# Editing a helical minibinder against a Streptomycetaceae peptidase M52

The binding site on this Streptomycetaceae peptidase M52 posed a problem of mixed chemistry. Exposed leucines, a valine, a proline and a phenylalanine lay among acidic and basic side chains, so a binder had to cover greasy patches while accommodating the charges beside them. The effects described here, both structures and outcomes, are plausible model predictions that have not been tested by experiment.

Target sequence: MAVAARIVVIGVGNDFRHDDGVGWAVITRLAERAISRPLPPGIVLETCDGDPGRLLGLWENAELAVVVDAAHAEPPRPGRIHRLSLGGAQWRQAGATSSHGLGLGEAIELSRVLDRLPGHLVVYAVEGADRSLGAGLSDPVAAQVDALALSVEGDIARHRSDTARGPREDAP

Starting binder, with two helices facing the site: MSPEELLEDFEDRQEEFRKRLRNLIEEIRENPEHREELKREIEEFLRDFRRIYRRFKRRFKEAKRREKRRRRR

Every edit was made in the binder, and each round was compared with the best design so far.

## Round 1: proline 3 to alanine, glutamate 27 to alanine, phenylalanine 60 to tyrosine

Predicted affinity was higher, and all three edits were carried forward. Neither position 3 nor 27 touched the target steadily, before or after. On the second helix, Phe60 had rested against the target's Phe16 and Leu133, whereas tyrosine held only Phe16. Elsewhere, the binder's Tyr53 gained a hydrogen bond to the backbone of target Asp49. No single edit could be credited.

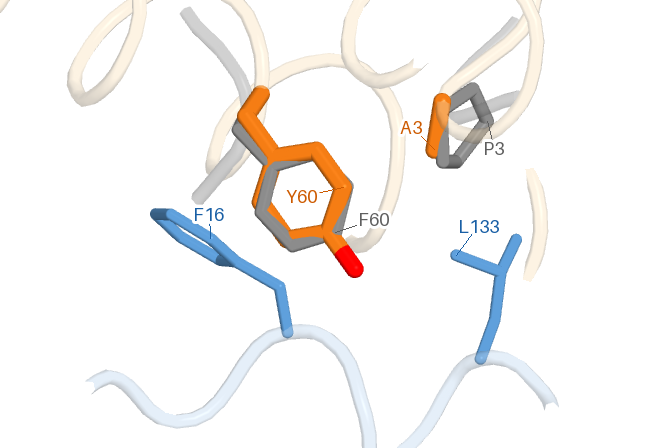
Phenylalanine 60 to tyrosine and proline 3 to alanine, with old side chains gray, new ones orange and target Phe16 and Leu133 blue. The close-ups each come from a single predicted structure, whose polar contacts are dashed; the discussion ignores those that don't recur across predictions.

## Round 2: arginine 18 to glutamate, leucine 46 to glutamate, lysine 57 to tyrosine

This set was computed to be strongly unfavorable. The binder's Arg18 and Lys57 gave up salt bridges to target Glu106 and Asp49, although the new tyrosine reached target Asp15 and Phe16. Glu46 lost the leucine's contacts with target Pro52 and Leu110 and put negative charge near Asp51. Making the binder more acidic opposite these acids probably hurt.

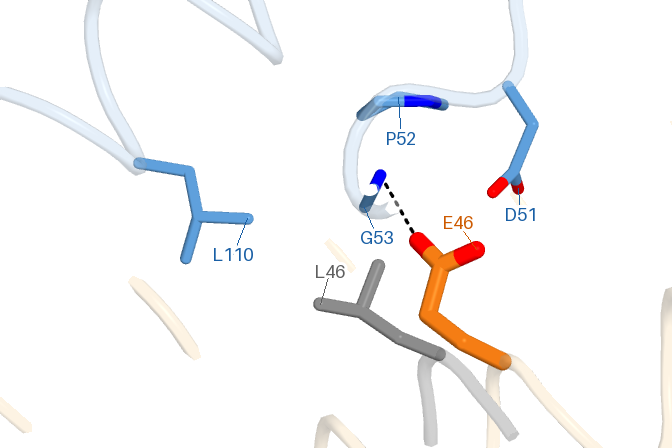
Leucine 46 to glutamate, with target Asp51, Pro52, Gly53 and Leu110.

## Round 3: glutamate 4 to aspartate, arginine 50 to glutamate, tyrosine 60 to valine

Predicted affinity fell sharply. Position 50 traded its salt bridge with target Asp51 for one with target Arg54. Asp4 still touched target Leu133 and Val60 still touched Phe16, but the binder's Phe56 lost contact with Phe16. Both the charge reversal and thinner aromatic cover may have contributed.

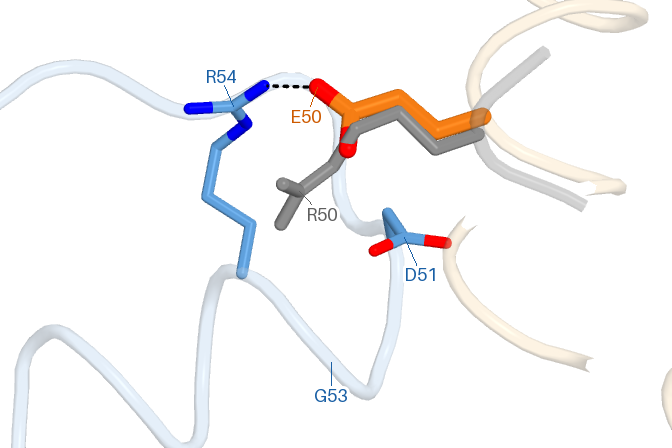
Arginine 50 to glutamate, with target Asp51, Gly53 and Arg54.

## Round 4: leucine 7 to glutamate, glutamate 8 to serine, tyrosine 53 to arginine

The combination was computed to be unfavorable. On the first helix, Glu7 paired with target Arg17 but lost the leucine's contact with Leu133, while position 8 lost only a glancing touch. Arg53 left target Phe16 and formed a salt bridge with Asp49. The new ion pairs did not make up for the cost, whose source remained unclear.

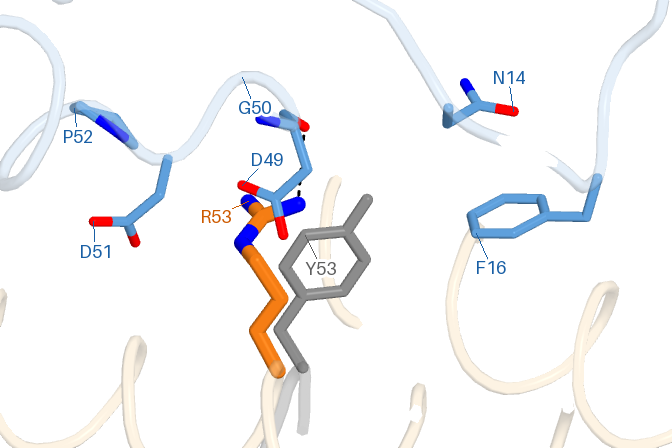
Tyrosine 53 to arginine, with target Phe16, Asp49, Asp51 and their neighbors.

## Round 5: tyrosine 53 to serine

Predicted affinity was essentially unchanged, so tyrosine stayed. Its ring had lain against target Phe16 and Asp49, with a hydrogen bond to the Asp49 backbone, while serine made no steady contact. The tyrosine's interactions apparently added little net benefit.

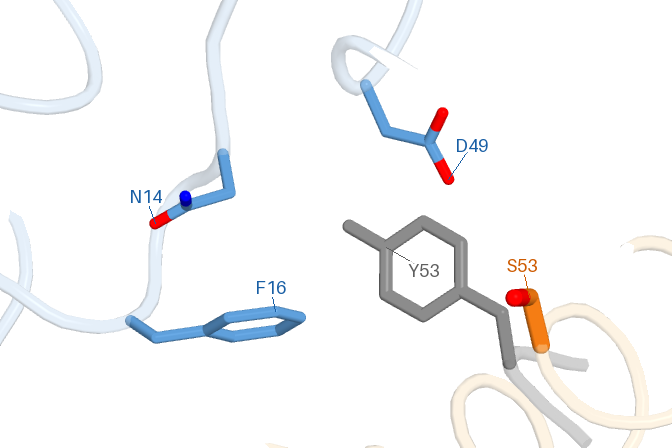
Tyrosine 53 to serine, with target Asn14, Phe16 and Asp49.

## Round 6: arginine 29 to lysine

This edit was computed to be neutral and was not kept. Lysine preserved the salt bridge to target Glu109 and the contact with Val113, so either long, basic side chain seemed adequate. Moving clear of the like-charged target Arg112 brought no evident gain.

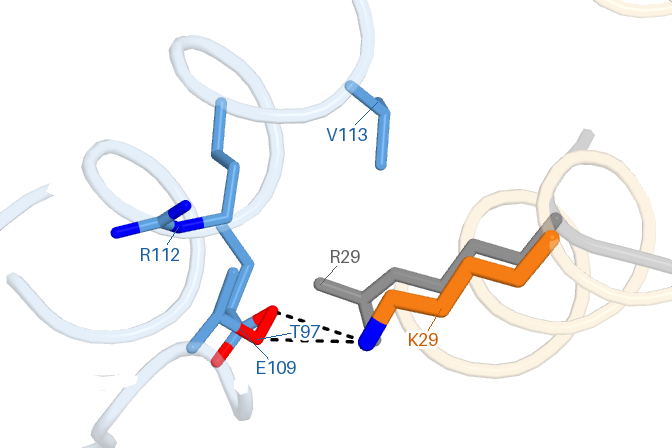
Arginine 29 to lysine, with target Glu109, Arg112 and Val113.

## Round 7: glutamate 4 to glutamine, arginine 13 to leucine, phenylalanine 17 to leucine

Predicted affinity stayed about level, and the best design so far stood. Gln4 leaned on target Leu133 as glutamate had, suggesting that this contact needed no charge. Binder positions 13 and 17 had no steady partner in either design.

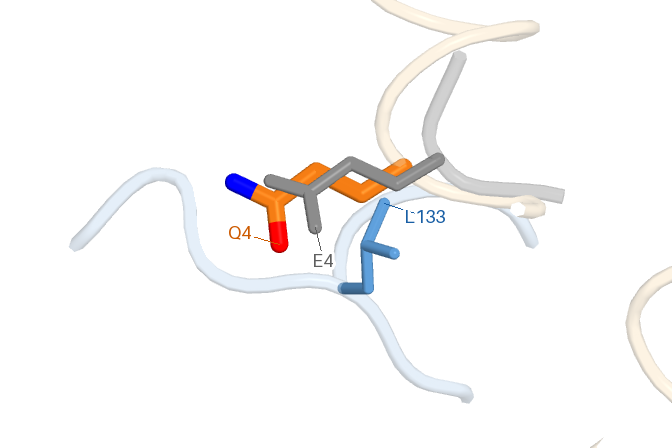
Glutamate 4 to glutamine, with target Leu133.

## Round 8: glutamate 11 to aspartate

Shortening this acid lowered predicted affinity. Its salt bridge with target Arg17 survived, although the binder's Arg18 no longer lay against target Glu106. With one methylene fewer, aspartate may have kept the pairing at the price of a poorer fit nearby.

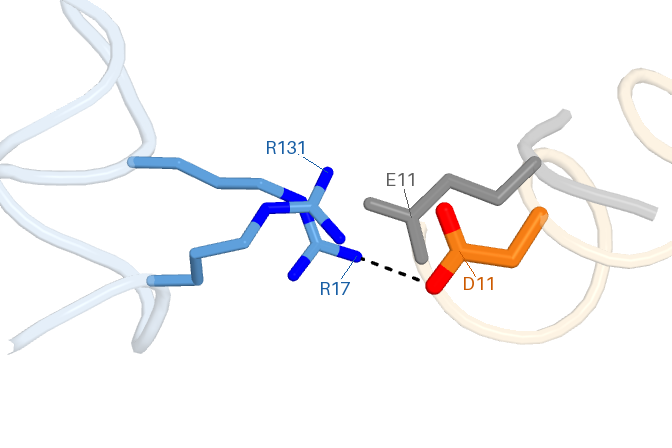
Glutamate 11 to aspartate, with target Arg17 and Arg131.

## Round 9: leucine 7 to glutamine

On its own, this edit was computed to be highly unfavorable. Leucine had nestled among target Phe16, Arg17 and Leu133, but glutamine retained only Arg17. A polar amide was probably a poor cover for this hydrophobic patch, which would also help explain the result with Glu7 in round 4.

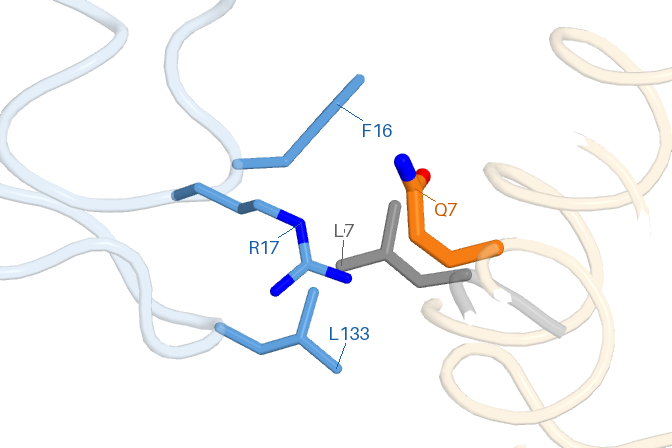
Leucine 7 to glutamine, with target Phe16, Arg17 and Leu133.

## Round 10: glutamate 11 to glycine, phenylalanine 49 to leucine, tyrosine 53 to valine

Predicted affinity was far lower. The variant could not be placed reliably on the target, so its contacts were unknown. The original side chains had engaged target Arg17, Pro52 and the Phe16 and Asp49 loops, respectively. Glycine could form no salt bridge and tends to destabilize helices, but its share of the loss was not isolated.

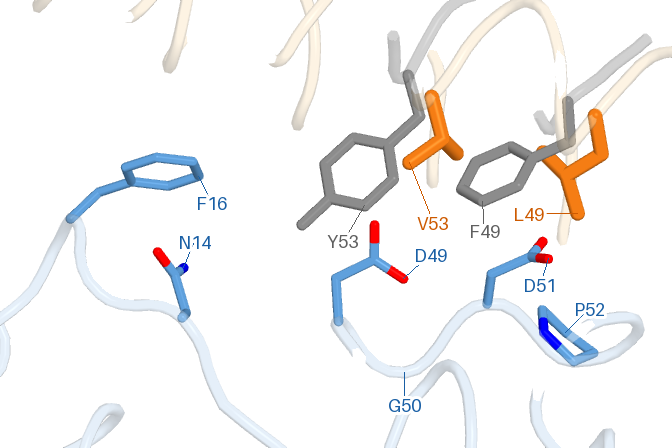
Tyrosine 53 to valine and phenylalanine 49 to leucine, with target Phe16, Asp49, Asp51 and Pro52.

## Round 11: tyrosine 53 to arginine

Made alone, this edit raised predicted affinity and was carried forward. Arginine gave up target Phe16 but kept the hydrogen bond to the Asp49 backbone, added a salt bridge to that residue and lay against Asp51. Positive charge appeared to suit this acidic loop better than tyrosine or serine. In round 4, the accompanying edits had evidently masked the benefit.

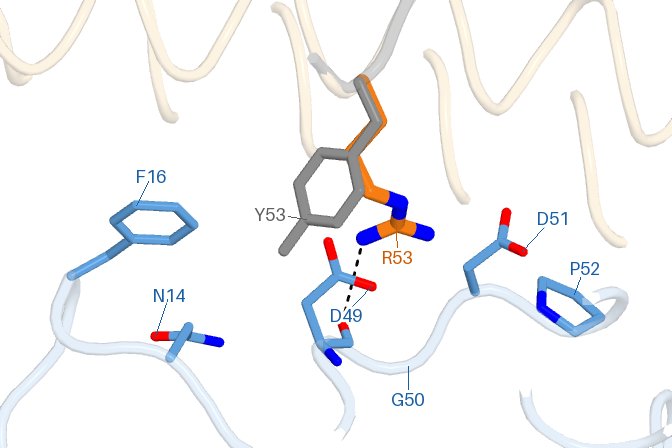
Tyrosine 53 to arginine, with target Phe16, Asp49, Asp51 and Pro52.

## Round 12: arginine 50 to leucine

The edit was computed to be unfavorable. Arginine had formed a salt bridge with target Asp51, and leucine found no steady partner. Together with the glutamate of round 3, this suggested that the position needed positive charge.

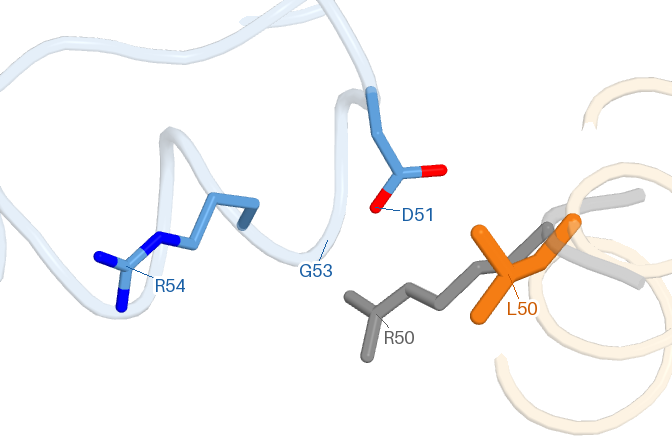
Arginine 50 to leucine, with target Asp51, Gly53 and Arg54.

## Round 13: arginine 35 to histidine, leucine 38 to isoleucine, glutamate 43 to phenylalanine

This trio was computed to be favorable and became the best design so far. Position 43 exchanged a salt bridge with target Arg116 for nonpolar contact with Leu114. His35 only grazed target Val113 and Leu114, and position 38 stayed out of contact. Elsewhere, the binder's Leu21 gained target Pro52 and Glu106. Covering Leu114 was a plausible benefit, though the edits were never separated.

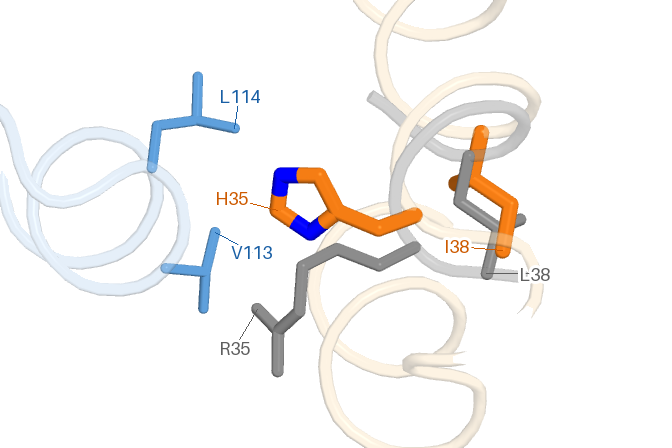
Arginine 35 to histidine and leucine 38 to isoleucine, with target Val113 and Leu114.

## Round 14: isoleucine 28 to leucine

Predicted affinity hardly moved, and isoleucine was retained. Leucine kept the contact with target Val113 and also reached Leu114, yet either aliphatic shape seemed to serve equally well.

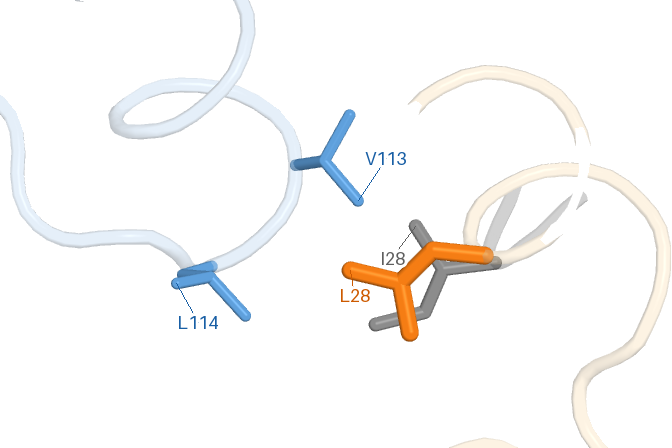
Isoleucine 28 to leucine, with target Val113 and Leu114.

## Round 15: glutamate 8 to proline, isoleucine 28 to proline, arginine 53 to isoleucine

These edits were computed to be severely unfavorable, and no dependable bound arrangement emerged. Proline lacks a backbone amide hydrogen, so both prolines could have disrupted the first helix, including its contact with target Val113. Isoleucine also could not replace the salt bridges that Arg53 had made with target Asp49 and Asp51.

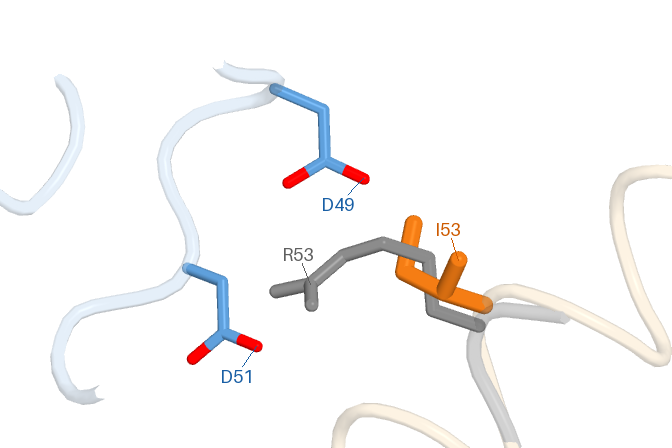
Arginine 53 to isoleucine, overlaid on the earlier design's pose, with target Asp49 and Asp51.

## Round 16: glutamate 8 to threonine, arginine 29 to histidine, histidine 35 to valine

The result was lower predicted affinity. Unlike the earlier lysine, His29 lost the salt bridge to target Glu109 and only brushed Val113. Val35 made no steady contact, Thr8 remained peripheral, and the binder's Glu11 lost a pairing with target Arg131. The missing ion pairs offered a likely explanation.

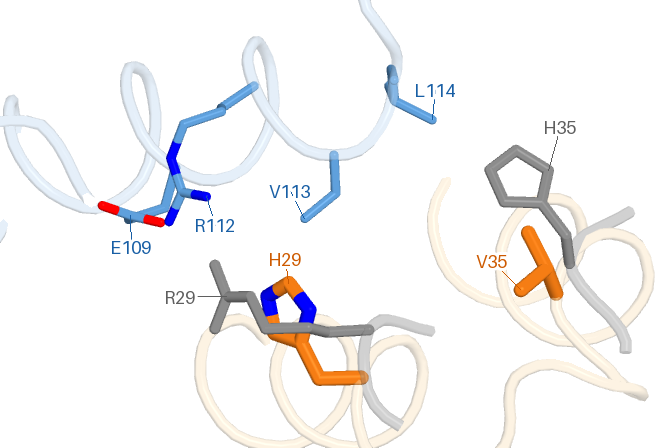
Arginine 29 to histidine and histidine 35 to valine, with target Glu109, Arg112, Val113 and Leu114.

## Round 17: glutamate 4 to aspartate, glutamate 8 to histidine, arginine 50 to proline

Predicted affinity declined. Asp4 stayed against target Leu133 and His8 gained a hydrogen bond to target Arg17, but Pro50 lost the salt bridge to Asp51 and may have strained the second helix. As with glutamate and leucine, replacing Arg50 coincided with a loss.

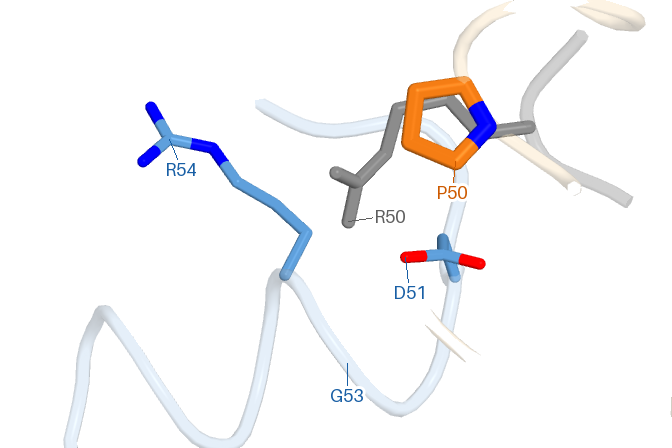
Arginine 50 to proline, with target Asp51, Gly53 and Arg54.

## The resulting design

The best design overall came from round 13 and combined the edits of rounds 1, 11 and 13. Its predicted affinity was far higher than the starting binder's, and its interface was modelled with confidence.

Final sequence: MSAEELLEDFEDRQEEFRKRLRNLIEAIRENPEHHEEIKREIFEFLRDFRRIRRRFKRRYKEAKRREKRRRRR

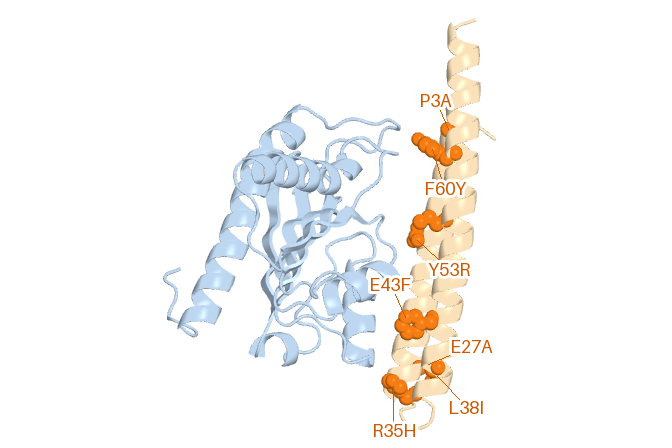
The whole final complex, with the target pale blue, the binder pale orange and side chains that differ from the start as orange spheres.

## What this target wants from a binder

The predictions favored hydrophobic cover on the target's Phe16 and Leu133, most clearly from the binder's Leu7, with aromatic rings at 56 and 60 alongside. Binder Leu21, Ile25, Ile28, Ile42, Phe43 and Leu46 covered the other nonpolar stretch, formed by target Pro52, Leu110, Val113 and Leu114, although most were not tested individually.

Around those patches, the predictions favored complementary charges with enough reach. Arginines at binder positions 50 and 53, accompanied by Lys57, faced target Asp49 and Asp51. Binder Arg18 and Arg22 met target Glu106, either arginine or lysine at 29 paired with target Glu109, and glutamate at 11 suited target Arg17 better than aspartate.

The predictions argued against a polar residue at 7, a shorter acid at 11 and the loss of arginine at 50. On the weaker evidence of combined edits, they also disfavored acids facing the target's acidic residues, and proline or glycine within the helices.